The starting design is a 125-residue nanobody modelled against an acyl carrier protein from Fulvivirga.

Starting design: QVQLVETGGGLVQAGGSLRLSCAASGRIFSILDMGWFRQAPGTEREFVALIDEDGLTAYADSVKGRFVISRDNDKNMAYLQMNSLKSEDTAIYYCGANVQYRDPSTGRLVVKPYWGQGTQVTVSS

Target: MEVENTRQIIQVLKRLIASEQNLALENIQDHNSFFDLGLDSISAVYLMELAENELNIKLTPLDFWDYPTIAQFAEYIFNQNFKR

Predicted starting complex, target first:
């Protein structure tokens, strides 16, 4: 996937969370903590694997601990993997 | 408001075992998950093991079959049994926890990560 900005990563994360947690997309906000949406660190490992595959990147469980909201996590991903 | 303290580190010969303990204390509504991470000189901190409040676990590939994480929810403790230790396991081991508490400014339950100070594990050949 070609990624030009953090917004594109946010949209990927929201779609994956909506599918995995059986939530409506409109109820998922950029500032939501993953924990507010029903994830813990174990379920986040699975979400991490889905994101790795779609974005062709590497993540660790530590990244969810350091960047626990959708916006923070997306910004971290962008800065580490796509920002020039 | 929340403190994590690791114990059980030390020097051990290759092939030996150690058990690490992590005690969480302070203003805690619940602990969603606890985990162990490690950092060797010249490397970034890496994931070792996680356990959630229901007892589900995940492990780094490098430790599967040798390390076992467990927890005691009544005591807010997590443990890491490290067996068949290798020199590559030498590191500072950090306990971490995602702790739920009630935010006094909003009245909502929030989750925040907390980290211990680390305990040294050294595996000699």
């Amino acid at each position: 996937m070609e990624v030009e900005n953090t917004r594109q990563i946010i949209q990927v994360l929201k779609r994956l969370i909506a599918s995995e947690q059986n939530l409506a997309l409109e109820n998922i906000q950029d500032h939501n903590s993953f924990f507010d949406l029903g994830l813990d660190s174990i379920s986040a490992v699975y979400l991490m694997e889905l994101a790795e595959n779609e974005l062709n990147i590497k993540l660790t469980p530590l990244d969810f601990w350091d960047y626990p909201t959708i916006a923070q996590f997306a910004e971290y991903i962008f800065n580490q993997n796509f920002k020039r | 408001q929340v403190q994590l303290v690791e114990t059980g580190g030390g020097l051990v010969q290759a092939g030996g075992s150690l058990r690490l303990s992590c005690a969480a204390s302070g203003r805690i509504f619940s602990i969603l998950d606890m985990g162990w991470f490690r950092q060797a000189p010249g490397t970034e901190r890496e994931f070792v093991a996680l356990i959630d409040e229901d007892g589900l676990t995940a492990y780094a590939d490098s430790v599967k079959g040798r390390f076992v994480i467990s927890r005691d929810n009544d005591k807010n403790m997590a443990y890491l049994q490290m067996n068949s230790l290798k020199s590559e396991d030498t590191a500072i081991y950090y306990c971490g926890a995602n702790v739920q508490y009630r935010d006094p400014s909003t009245g909502r339950l929030v989750v925040k990560p907390y980290w211990g100070q680390g305990t040294q594990v050294t595996v000699s050949s």

All structures and outcomes described here are computed predictions, plausible but unconfirmed by measurement. Numbering runs sequentially along each chain and follows no antibody scheme.

The nanobody sits on a mostly helical patch, using its framework as well as its CDR loops. Framework residues F37, R45, F47 and W115 together cover the target's hydrophobic P61, L62 and W65. Binder L32 and V111 lie against target F35, binder L56 meets target I42, and binder L50 spans target S41, P61 and W65. Binder D33 and N98 both hydrogen-bond to target S41, while binder D33 and D52 bring negative charge close to the target's acidic D40.

Each design is made from the best one so far, the incumbent, and compared with it. Changes always refer to binder residues.

## Design 1: V111T and P113Y

Together, V111T and P113Y are predicted to weaken binding greatly. In the incumbent's CDR3, V111 rests on target F35 and P113 grazes target W65. The variant has no reliable pose, so its contacts are unknown. A hydroxyl beside an aromatic ring or the loss of proline's rigidity could be responsible.

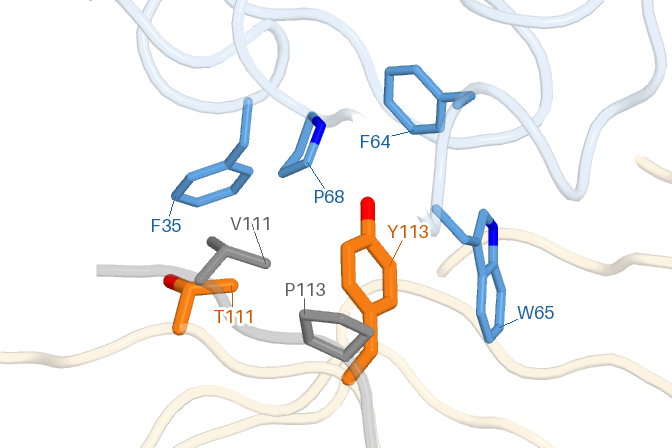
V111T and P113Y near target F35, F64, W65 and P68, with old side chains gray, new ones orange and target residues blue. In every panel, a dashed line is a polar contact in that particular model; only those that persist from model to model count as bonds in the text.

## Design 2: G96L

Following G96L, the modelled complex is far less stable. G96 in CDR3 only brushes target W65, and with leucine there the binder cannot be placed with confidence. A light contact need not mean an empty pocket: glycine may be what leaves room for the target's ring.

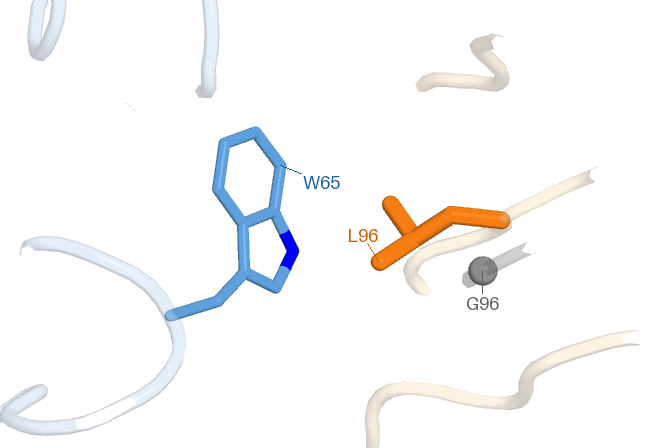
G96L beside target W65.

## Design 3: L32I

Introducing L32I increases the binder's predicted affinity. This CDR1 residue keeps its contact with target F35 and now also reaches target D40, while binder D33 no longer lies close to that like charge. Isoleucine branches nearer the backbone, which may adjust the loop and ease repulsion without giving up hydrophobic packing. This design becomes the incumbent.

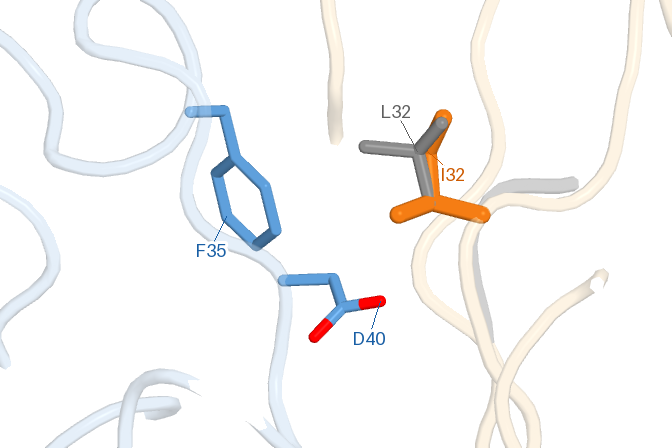
L32I with target F35 and D40.

## Design 4: G96R and N98Y

G96R with N98Y in CDR3 is expected to strongly disfavor binding. The incumbent's G96 skims target W65, and its N98 lies against target F35 and W65 while hydrogen-bonding to S41. No dependable pose emerges for the variant. Two large side chains probably crowd this area, though their effects cannot be separated here.

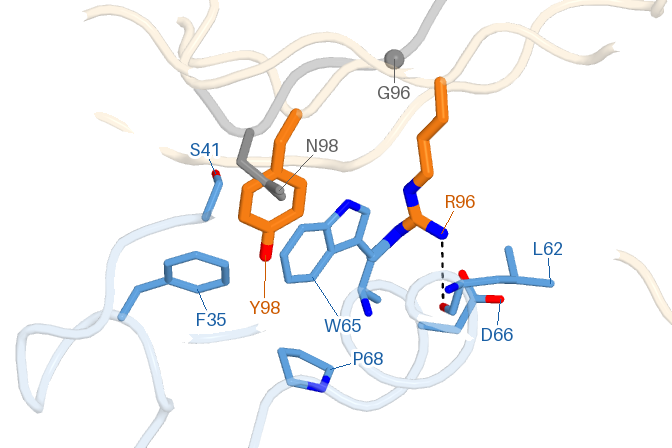
G96R and N98Y among target F35, S41, L62 and W65.

## Design 5: D52F and L56V

The bottom line on D52F with L56V is much poorer predicted binding. In CDR2, D52 contacts target D40 and I42, and L56 also meets that isoleucine. Phenylalanine removes a like charge, yet the variant's placement is uncertain. The ring's bulk or valine's shorter reach may outweigh any electrostatic relief.

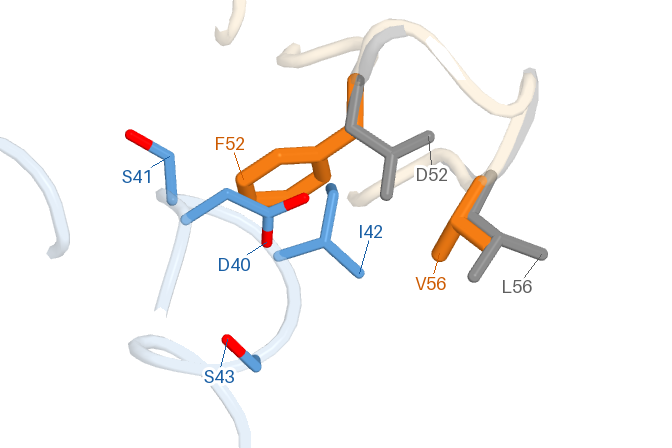
D52F and L56V laid onto the earlier design's pose, near target D40, S41, I42 and S43.

## Design 6: L50F

L50F sharply weakens computed binding. Phenylalanine at this CDR2 position keeps leucine's contacts with target S41, P61 and W65 and adds target V45. The contacts alone do not explain the loss. Perhaps the rigid ring fits poorly in a space that suits leucine.

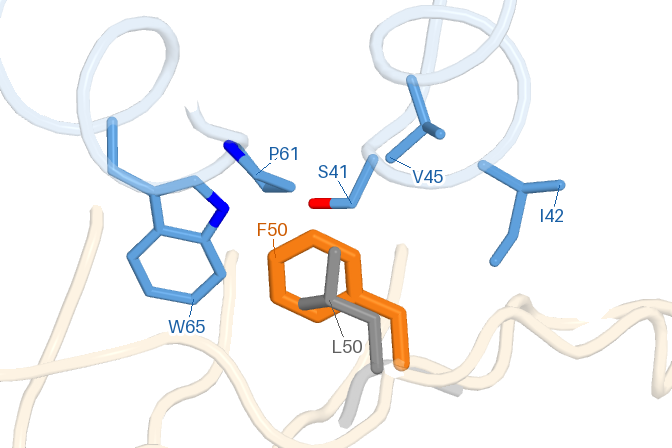
L50F with target S41, I42, V45, P61 and W65.

## Design 7: L56V and N98W

After L56V and N98W, the complex is predicted to be much less stable. Binder V56 still meets target I42. Binder W98 keeps target W65 and reaches P68, but loses target F35 and the hydrogen bond to S41. Binder I32 and D52 also stop packing against target D40, and binder D33 again approaches its charge. This suggests a disturbance spreading beyond the changed positions.

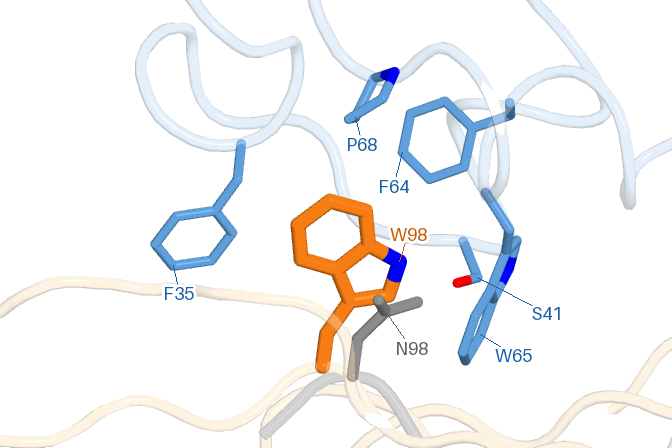
N98W with target F35, S41, W65 and P68.

## Design 8: D52N and A58S

Introducing D52N and A58S into CDR2 raises predicted affinity. Binder N52 stays against target D40 and I42, but a hydrogen bond to D40 replaces the like-charge pairing. Asparagine is about the size of aspartate, and its neutral amide can donate to a carboxylate. Binder S58, like the alanine before it, only skims target I42 and V45. The new bond is a plausible explanation, but neither change is tested alone. Both join L32I in the new incumbent.

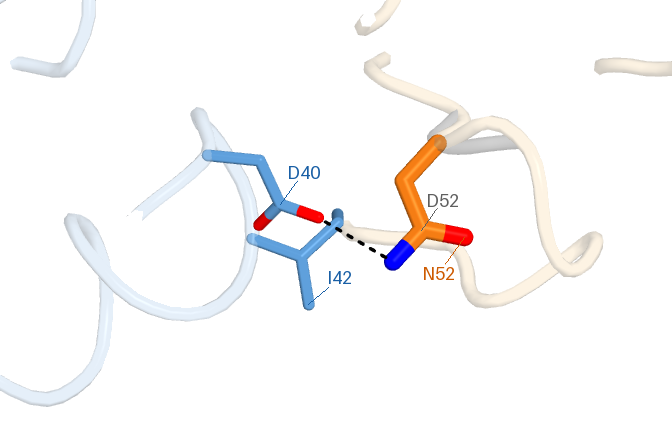
D52N beside target D40 and I42.

## Design 9: D33Y and L50Q

D33Y with L50Q heavily disfavors binding in the model. In the incumbent, D33 of CDR1 hydrogen-bonds to both the backbone and side chain of target S41, and L50 supplies nonpolar packing alongside. The variant has no trustworthy pose. Tyrosine is unlikely to reproduce those short-range bonds, and glutamine brings a polar group toward target P61 and W65, so either could contribute.

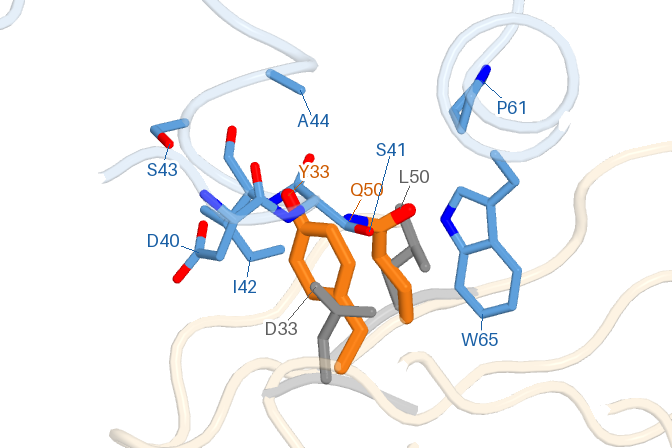
D33Y and L50Q laid onto the earlier design's pose, near target D40, S41, P61 and W65.

## Design 10: N98S

For N98S, the upshot is far poorer predicted binding. Serine keeps the contact with target F35 but loses target W65 and the hydrogen bond to target S41. Polarity alone appears insufficient, presumably because serine lacks asparagine's reach.

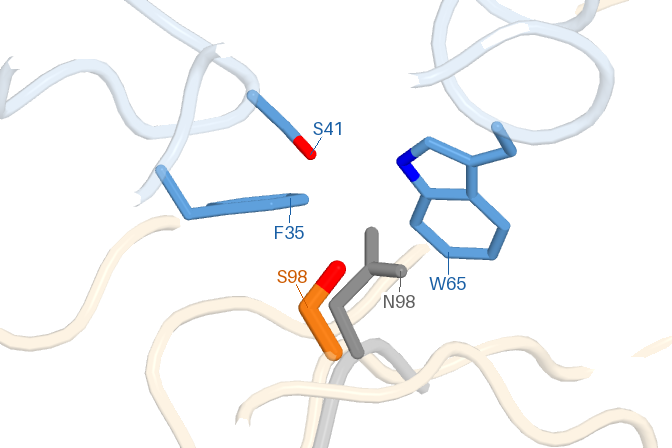
N98S with target F35, S41 and W65.

## Design 11: G96W

G96W is predicted to weaken binding severely. Glycine's glancing contact with target W65 gives way to a complex that cannot be modelled confidently. Aliphatic, charged and aromatic replacements have now all appeared in much poorer designs, which points to their shared bulk as the problem.

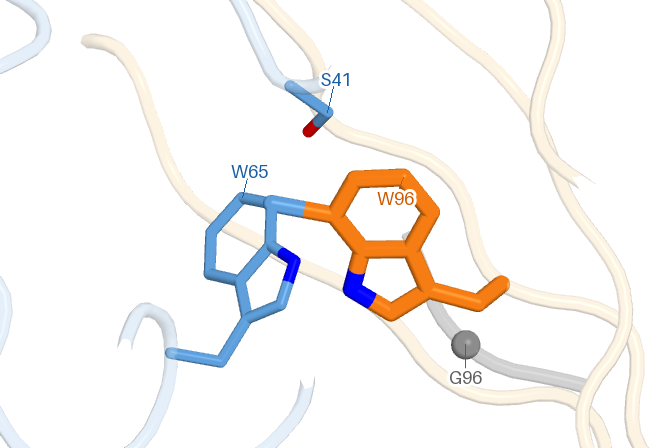
G96W near target S41 and W65.

## Design 12: L50A

With L50A, the computed complex is less stable. Alanine loses target P61 and only grazes target S41, I42 and W65, while binder D33 gains contact with that tryptophan. The penalty is clear but milder than for phenylalanine, so underfilling this space may cost less than overfilling it.

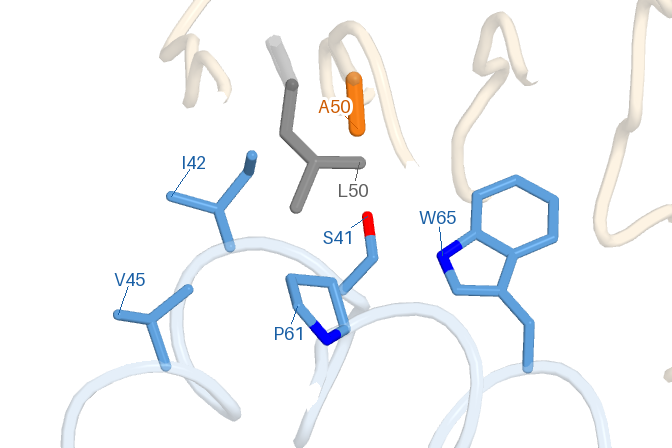
L50A with target S41, I42, P61 and W65.

## Design 13: L50R and P113R

Introducing L50R and P113R greatly lowers expected affinity. The incumbent's L50 sits against target S41, P61 and W65, and its P113 lightly touches the same tryptophan. No convincing pose is found with the arginines. Long, charged side chains probably suit this largely nonpolar surface badly, though the pair cannot tell us which matters more.

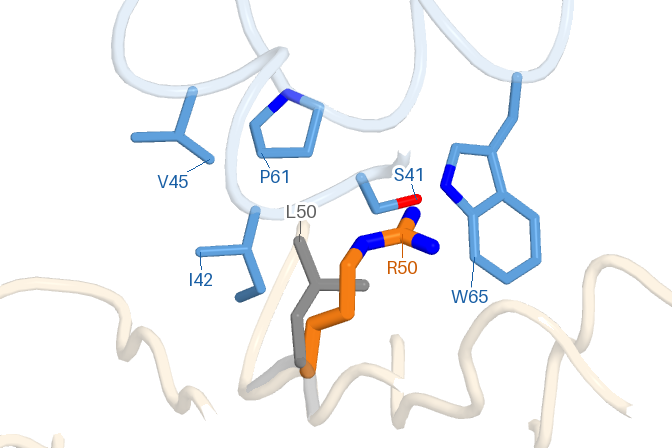
L50R laid onto the earlier design's pose, near target S41, V45, P61 and W65.

## Design 14: I32R and V111M

I32R with V111M strongly disfavors modelled binding. Both new side chains still touch target F35, but binder position 32 loses target D40, which binder D33 now contacts. Arginine forms no salt bridge despite the nearby acid. These modest shifts do not fully account for so large a loss.

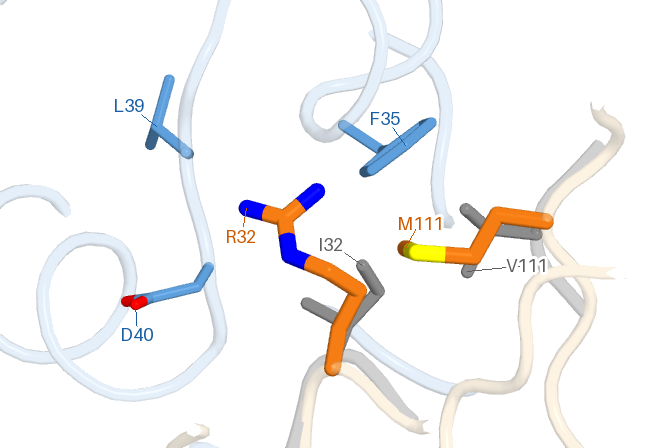
I32R and V111M with target F35, L39 and D40.

## Design 15: N52R

The verdict on N52R is much poorer predicted binding. The incumbent's N52 hydrogen-bonds to target D40 and rests against target I42, whereas the arginine variant has no reliable placement. An opposite charge looks attractive, but this position seems to need a compact residue, as the design containing D52F also suggests.

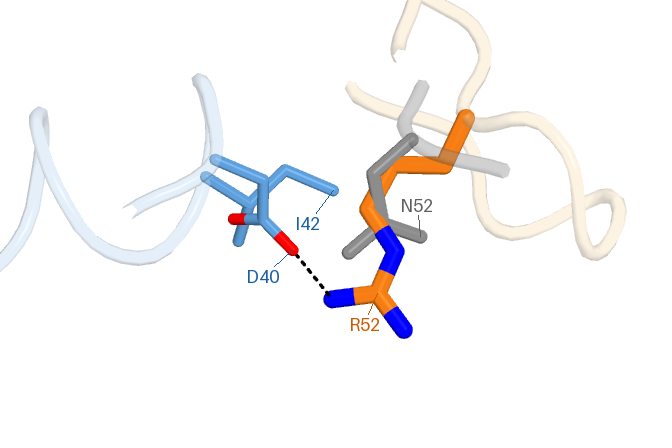
N52R beside target D40 and I42.

## Design 16: N98V

N98V greatly weakens predicted binding. Valine keeps the contacts with target F35 and W65, but its side chain cannot hydrogen-bond to target S41. Binder I32 also loses target F35. New packing of binder D33 against target D40, and of binder P113 against target W65, apparently does not compensate.

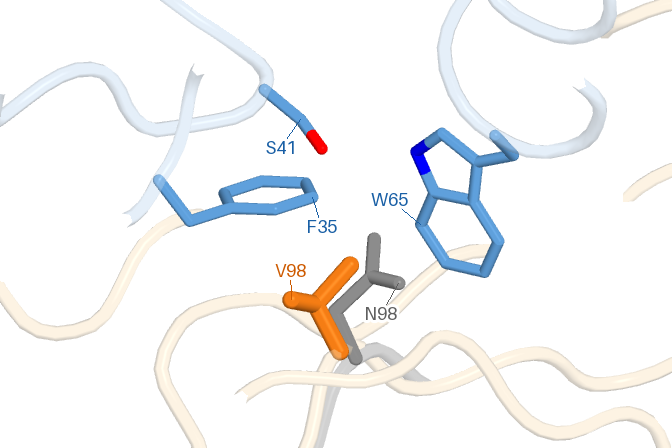
N98V with target F35, S41 and W65.

## Design 17: L50V and N98L

Following L50V and N98L, the modelled complex is far less stable. Binder V50 retains target S41 but loses P61 and W65. Binder L98 lies against target F35 and W65 without the bond to S41, and binder I32 again loses target F35. Both changes may contribute, since their lost contacts echo those of L50A and N98V.

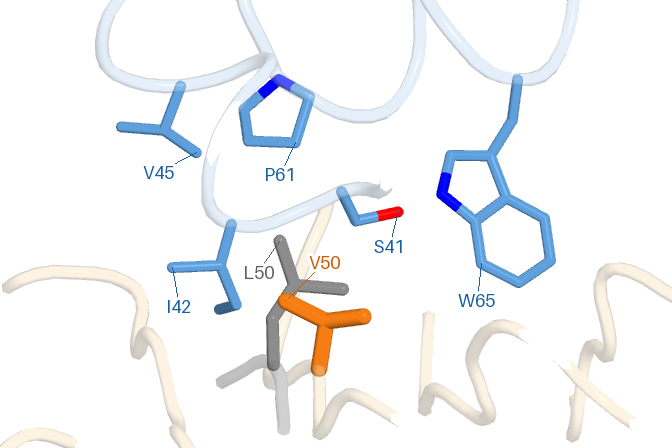
L50V with target S41, P61 and W65.

## What this target wants

The best is design 8, which carries L32I, D52N and A58S. It has a confidently modelled interface and is predicted to bind far better than the starting design.

Final design: QVQLVETGGGLVQAGGSLRLSCAASGRIFSIIDMGWFRQAPGTEREFVALINEDGLTSYADSVKGRFVISRDNDKNMAYLQMNSLKSEDTAIYYCGANVQYRDPSTGRLVVKPYWGQGTQVTVSS

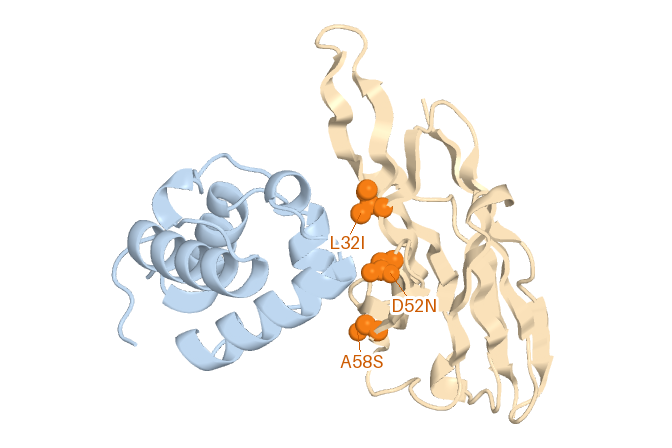
The whole final complex, with the target pale blue, the binder pale orange, and the side chains changed by L32I, D52N and A58S as orange spheres.

The predictions favor compact polar side chains around target D40 and S41. Binder D33 and N98 hydrogen-bond to the serine, and neither a shorter polar residue nor a hydrophobic one substitutes for N98. At binder position 52, the favored design offers the target's acid a neutral hydrogen-bond donor. The separate value of the accompanying S58 is unknown.

Around these bonds, the predictions favor closely fitted hydrophobic residues: binder I32 and V111 against target F35, binder L56 against target I42, and binder L50 against target P61 and W65. The framework aromatics F37, F47 and W115 complete the cover of target P61, L62 and W65, although no design varies them.

The predictions argue against adding bulk at binder G96, making L50 larger or smaller, giving up the hydrogen bonds to target S41, or placing arginine near target D40 on the strength of charge alone. They favor changes that roughly preserve side-chain size while refining shape and polarity.